Antibody substitutions against a PilZ domain

The target, a PilZ domain-containing protein from Gammaproteobacteria: MALSMGGNSIINVSIPNKNILYASYMPFVTDGGLFVRTNKKHNLGDEVFLLIDLIDEEEKIPVTGKVVWISPVNQGSRVQGVGIQFSPADSAKAKEKVLKYLAGLLEGNTQPTFTM

The starting antibody Fv: VH: EVQLQQSGPELVQPGASVKISCKTSGYTFTDLPIHWVKQSHGKSLEWIGGINLVPGLISYKQSFKDKATLTVDKSSSTAYMELNSLTSEDSAVYYCATGIMEYWGQGTLVTVSA VL: DILLTQSPAILSVSPGERVSFSCRASQSVEIFLHWFQQRINGSPRLLIEYAKKSESGIPSRFSGSGSGTDFTLTINSVESEDIADYYCQQSKTPLLTFGSGTKLEIK

Antibody residues are marked HC (heavy chain) or LC (light chain) and numbered sequentially along each chain; unmarked residues are the target's. The site spanned a helical stretch around Asn19 to Ser24, the loop carrying Pro27 and Phe28, strand residues Phe35, Arg37 and Trp69, and a helical face from Lys95 to Ala103. All structures and binding outcomes here were computed, not measured.

1. Serine in place of HC Asp31, tryptophan in place of HC Val54 and isoleucine in place of HC Pro55 came out ahead in the prediction. The pose shifted. The large indole reached Ile20 and hydrogen-bonded to Ser24, while the backbone bond to Arg37 survived. HC Ser31 only grazed the target, and HC Ile55 kept Phe35 but lost Trp69. The added tryptophan contacts may explain the gain. This mutant became the running best.

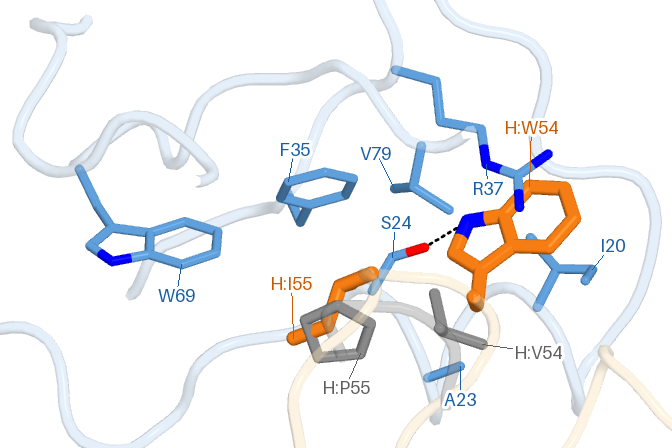
Tryptophan at HC 54 and isoleucine at HC 55 near Ile20, Ser24, Phe35 and Arg37, with old side chains gray, new ones orange and target residues blue. Throughout, dashed lines are the polar contacts of just the one model drawn; only those that persist from model to model count as bonds in the text.

2. Proline in place of HC Gly56, leucine in place of both LC Ile31 and LC Tyr50, and aspartate in place of LC Ser56 gave a predicted loss. LC Leu50 still met Leu102 and Ala103, but LC Leu31 hardly reached Leu99, and LC Phe32 lost it. Neither chain's position 56 offered much contact. Looser hydrophobic packing around Leu99 was a plausible cause.

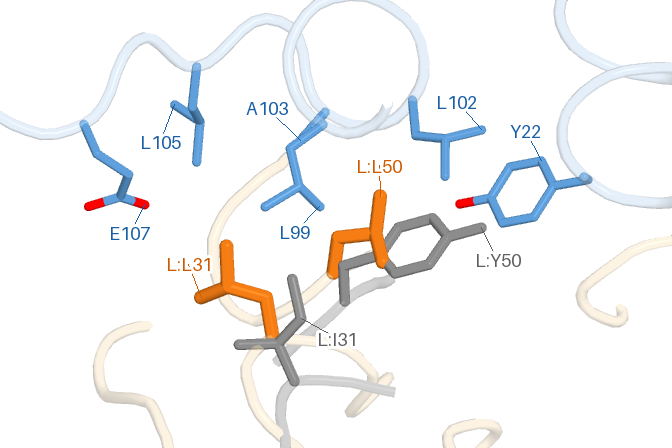
Leucines at LC 31 and LC 50 beside Leu99, Leu102 and Ala103.

3. With tyrosine in place of HC Leu32, leucine in place of LC Ile31 and tryptophan in place of LC Lys52, the mutant fell behind in the prediction. The tyrosine hydrogen-bonded to Asn19, and the tryptophan bonded to the Ala103 backbone and lay against Gly104 and Leu105. Packing on Leu99 weakened again, perhaps outweighing these additions.

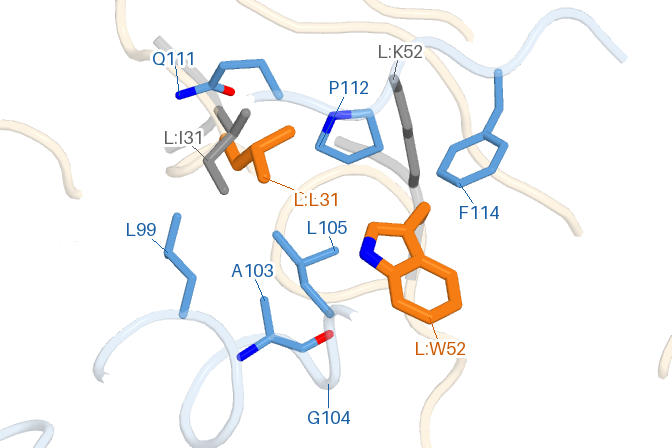
Tryptophan at LC 52 and leucine at LC 31 near Leu99, Ala103, Gly104 and Leu105.

4. Tyrosine in place of both HC Ile55 and LC Lys52 brought a large predicted loss. HC Tyr55 added Met26 and Trp69, and LC Tyr52 found Pro112 and Phe114. However, HC Trp54 lost its backbone bond to Arg37, suggesting that the rigid ring next door displaced CDR-H2.

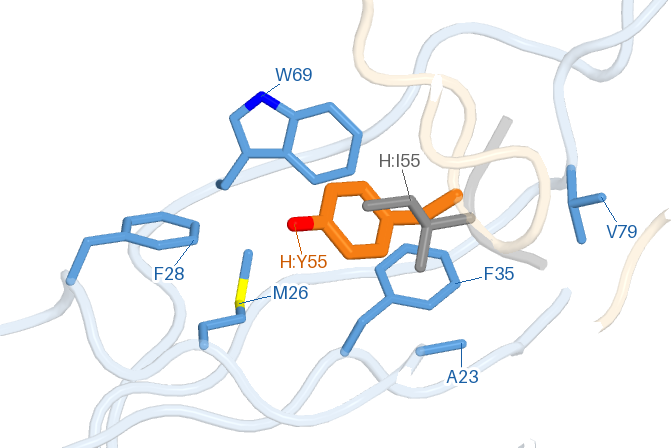
Tyrosine at HC 55 among Met26, Phe35 and Trp69.

5. Tyrosine in place of HC Ile55, valine in place of both HC Ile100 and LC Tyr50, and arginine in place of LC Lys52 came out far behind in the prediction. Both valines maintained their predecessors' contacts, and the arginine found no stable partner. LC Glu30 gained a salt bridge to Lys95, but the Arg37 bond vanished again, adding to the suspicion about HC Tyr55.

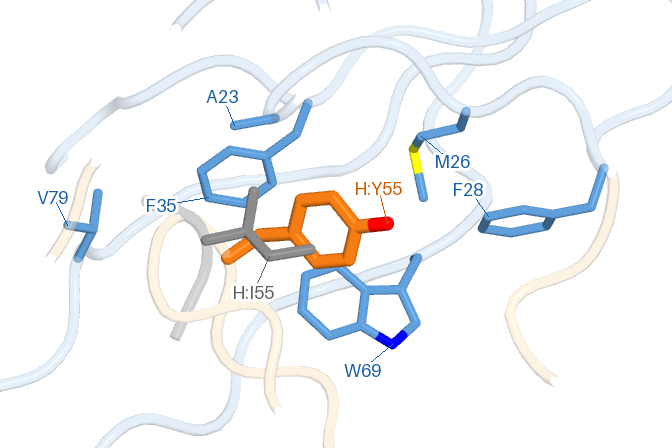
Tyrosine at HC 55 with Phe35 and Trp69.

6. The prediction put alanine in place of HC Ile55 with tryptophan in place of LC Glu30 behind the running best. The alanine still touched Phe35, though a methyl group offers little surface to bury. The tryptophan settled against Tyr25, Lys95 and Val98, while LC Phe32 lost Leu99. Either substitution could have been responsible.

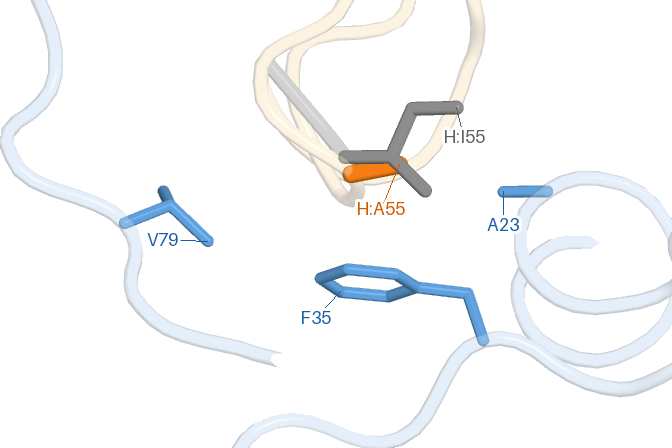
Alanine at HC 55 near Ala23 and Phe35.

7. Asparagine in place of HC Leu32, tyrosine in place of HC Asn52, and tryptophan in place of both LC Phe32 and LC Lys92 produced a predicted loss. LC Trp32 traded Leu99 for Tyr22 and Leu102, and LC Trp92 covered Pro27 and Phe28 but gave up a backbone bond to the latter. HC Tyr52 lost the asparagine's bond to the Ala23 backbone and found no replacement. The Arg37 bond went too, so poorer anchoring of CDR-H2 may have been the cost.

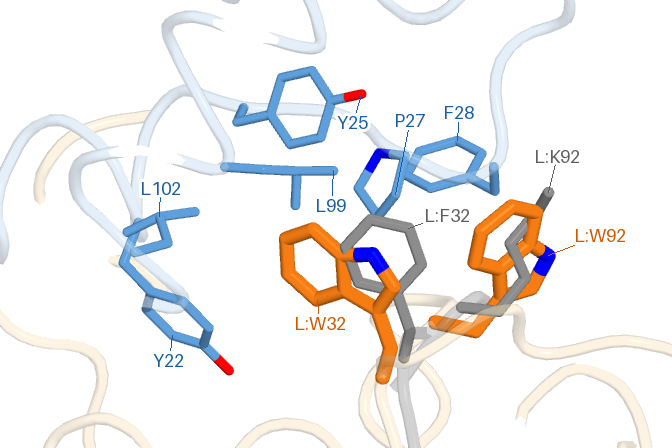
Tryptophans at LC 32 and LC 92 by Tyr22, Tyr25, Pro27, Phe28 and Leu102.

8. Asparagine in place of HC Leu32, isoleucine in place of LC Lys52 and methionine in place of LC Lys92 left the prediction about level. HC Asn32 still rested on Asn19, and LC Ile52 picked up Pro112. LC Met92 preserved the Pro27 packing and Phe28 backbone bond, suggesting that the lysine's charge was dispensable. The running best stayed.

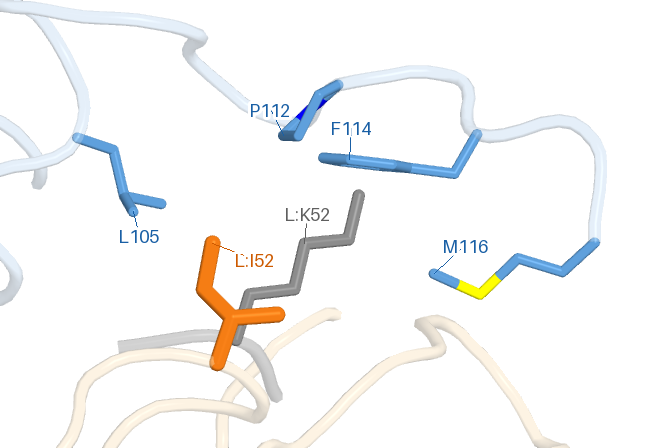
Isoleucine at LC 52 near Pro112 and Phe114.

9. Methionine in place of HC Ile55 and tryptophan in place of LC Phe32 yielded a predicted gain. The methionine added Met26 and Trp69 to Phe35, as tyrosine had in mutant 4, but spared the Arg37 bond, perhaps because it could flex to fit. The tryptophan kept Tyr25 and Pro27 and again exchanged Leu99 for Tyr22 and Leu102. Both were carried into the new running best.

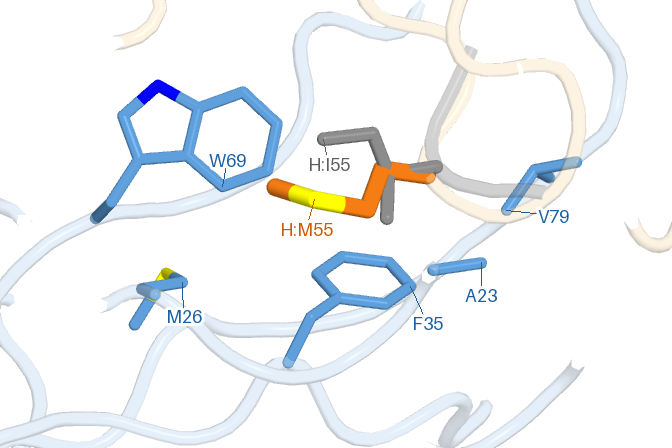
Methionine at HC 55 among Met26, Phe35 and Trp69.

10. A large predicted loss followed arginine in place of both HC Ser31 and LC Lys53, with aspartate in place of HC Leu32. The arginines retained packing on Ile20 and Ala103 respectively, the aspartate hydrogen-bonded to Asn19, and a close approach of like charges at Lys18 disappeared. These contacts did not explain the result.

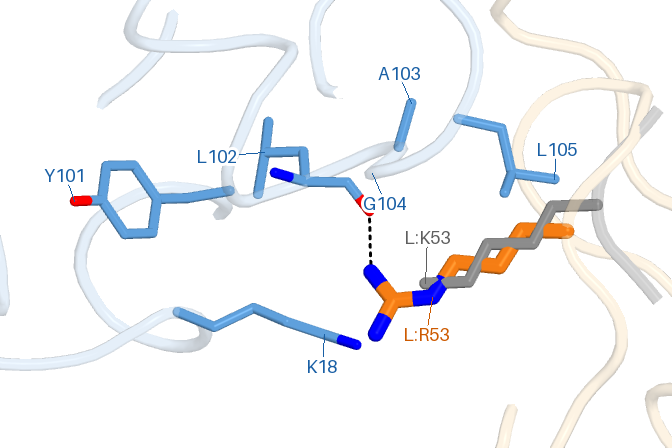
Arginine at LC 53 near Lys18 and Ala103.

11. Isoleucine in place of HC Trp54, proline in place of HC Met55 and aspartate in place of HC Gly56 landed far behind in the prediction. The complex could not be modelled reliably, so the new contacts were unknown. Removing two well-packed side chains and a flexible glycine together may have disrupted CDR-H2.

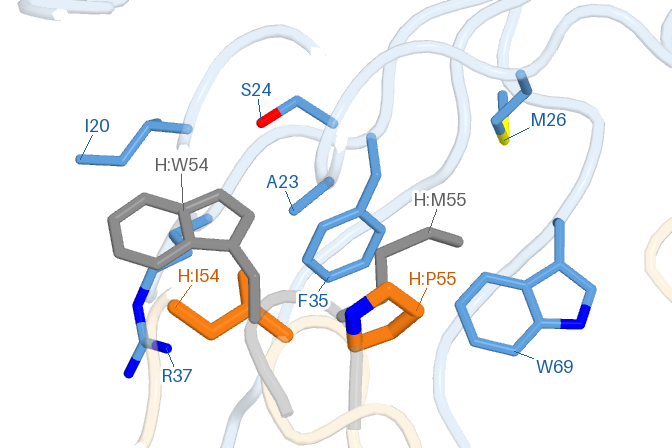
Isoleucine at HC 54 and proline at HC 55, drawn with Ala23, Phe35, Arg37 and Trp69.

12. Lysine in place of LC Glu30 and isoleucine in place of LC Tyr50 caused a steep predicted loss. The charge reversal put a positive group beside Lys95, where repulsion would be expected. The isoleucine still met Leu102 and Ala103, though with less surface than a ring, and LC Lys92 lost a hydrogen bond to the Pro27 backbone.

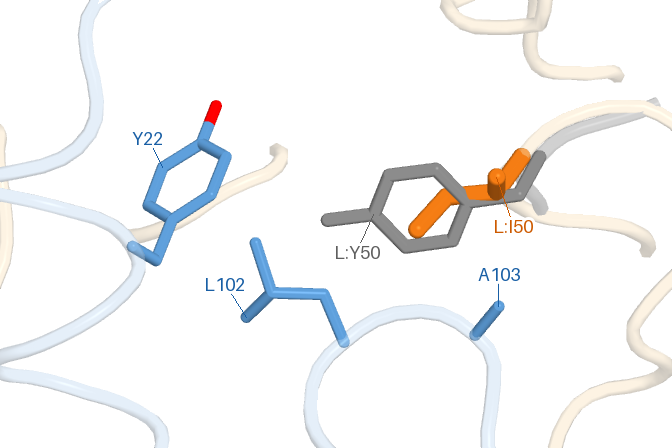
Isoleucine at LC 50 beside Leu102 and Ala103.

13. Aspartate in place of HC Gly56, serine in place of HC Gly99, glutamate in place of LC Ile31 and arginine in place of LC Lys52 finished far behind in the prediction. All four only brushed the target. The clearest change was at Leu99, where hydrophobic packing gave way to a poorly matched carboxylate. Losing the glycines might also have strained their loops.

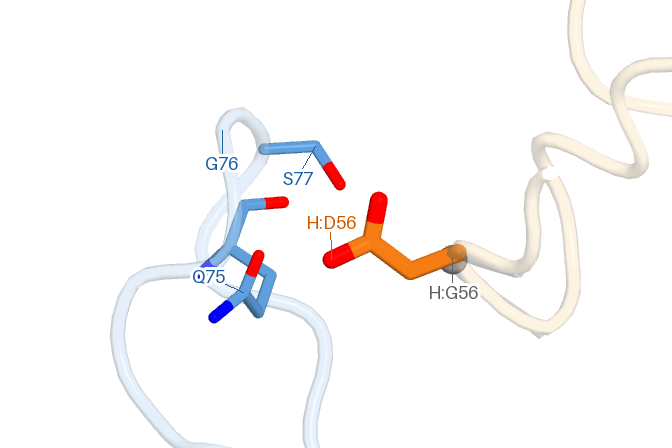
Aspartate at HC 56 near Gln75 and Ser77.

14. Aspartate in place of HC Leu32, leucine in place of both HC Asn52 and LC Ile31, and tyrosine in place of HC Leu53 gave a heavy predicted loss. No trustworthy binding arrangement emerged. A leucine side chain cannot reproduce the asparagine's hydrogen bond to Ala23, but that was only one possible cause.

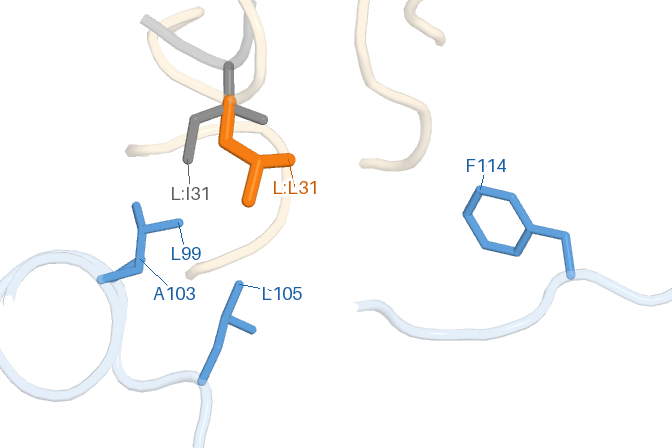
Leucine at LC 31, drawn with Leu99, Ala103 and Leu105.

15. With isoleucine in place of both HC Trp54 and HC Met55, and phenylalanine in place of LC Pro94, the mutant came out far behind in the prediction. HC 54 lost Ile20 and its bonds to Ser24 and Arg37, while HC 55 lost Met26. The phenylalanine merely kept the proline's contact with Phe28, apparently offering no compensation.

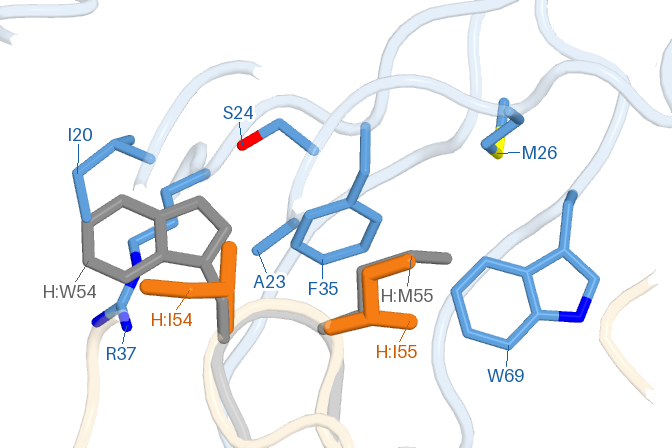
Isoleucines at HC 54 and HC 55 near Ala23, Ser24, Phe35 and Trp69.

16. Aspartate in place of HC Ser31, serine in place of HC Leu32, valine in place of HC Trp54 and phenylalanine in place of LC Lys92 came out ahead in the prediction. HC Asp31 hydrogen-bonded to Asn17, HC Ser32 to Asn19, and the unchanged LC Ser91 to Tyr22. LC Phe92 covered Pro27 and Phe28 but lost the lysine's bonds to their backbone. HC Val54 kept only Ala23, so the tryptophan's contacts and the Arg37 bond were not essential. The new polar bonds and aromatic packing presumably compensated, and all four substitutions were kept.

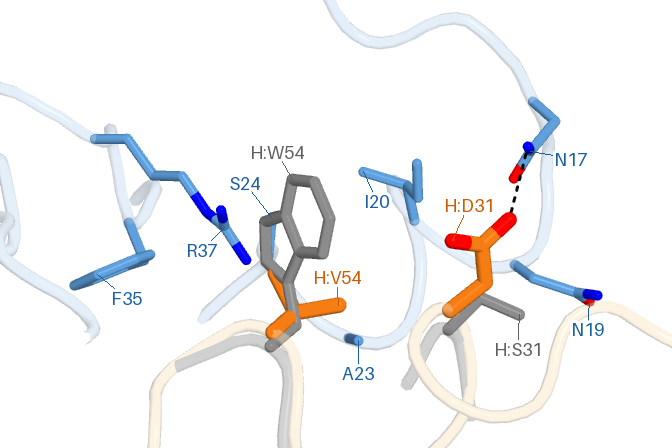
Valine at HC 54 and aspartate at HC 31 near Asn17, Ile20 and Ala23.

Mutant 16 was the overall best, with a confidently modelled interface and a large predicted gain over the start. Its net changes were HC Ser32, HC Met55, LC Trp32 and LC Phe92.

The final sequence: VH: EVQLQQSGPELVQPGASVKISCKTSGYTFTDSPIHWVKQSHGKSLEWIGGINLVMGLISYKQSFKDKATLTVDKSSSTAYMELNSLTSEDSAVYYCATGIMEYWGQGTLVTVSA VL: DILLTQSPAILSVSPGERVSFSCRASQSVEIWLHWFQQRINGSPRLLIEYAKKSESGIPSRFSGSGSGTDFTLTINSVESEDIADYYCQQSFTPLLTFGSGTKLEIK

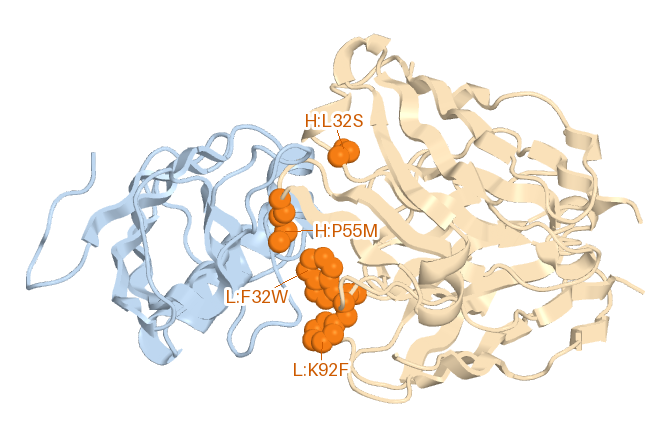
The final complex, with the target pale blue, the antibody pale orange and side chains that differ from the start as orange spheres.

Since substitutions always came in groups, preferences at single positions are inferences. The predictions favor aromatics at LC 32, LC 50 and LC 92, covering Tyr22, Tyr25, Pro27, Phe28, Leu102 and Ala103. They also favor flexible methionine at HC 55 against Phe35 and Trp69, and isoleucine at LC 31 against Leu99. Around this packing, the best model used small polar groups: HC Asp31 for Asn17, HC Ser32 for Asn19, HC Asn52 for the Ala23 backbone and LC Ser91 for Tyr22, with acidic LC Glu30 facing Lys95. HC 54 accommodated valine or tryptophan, depending on the other substitutions.

The predictions argue against tyrosine at HC 55, a positive charge at LC 30, and replacing HC Asn52, HC Gly56, LC Ile31 or LC Tyr50. Extra peripheral contacts from LC 52 never came with a predicted gain.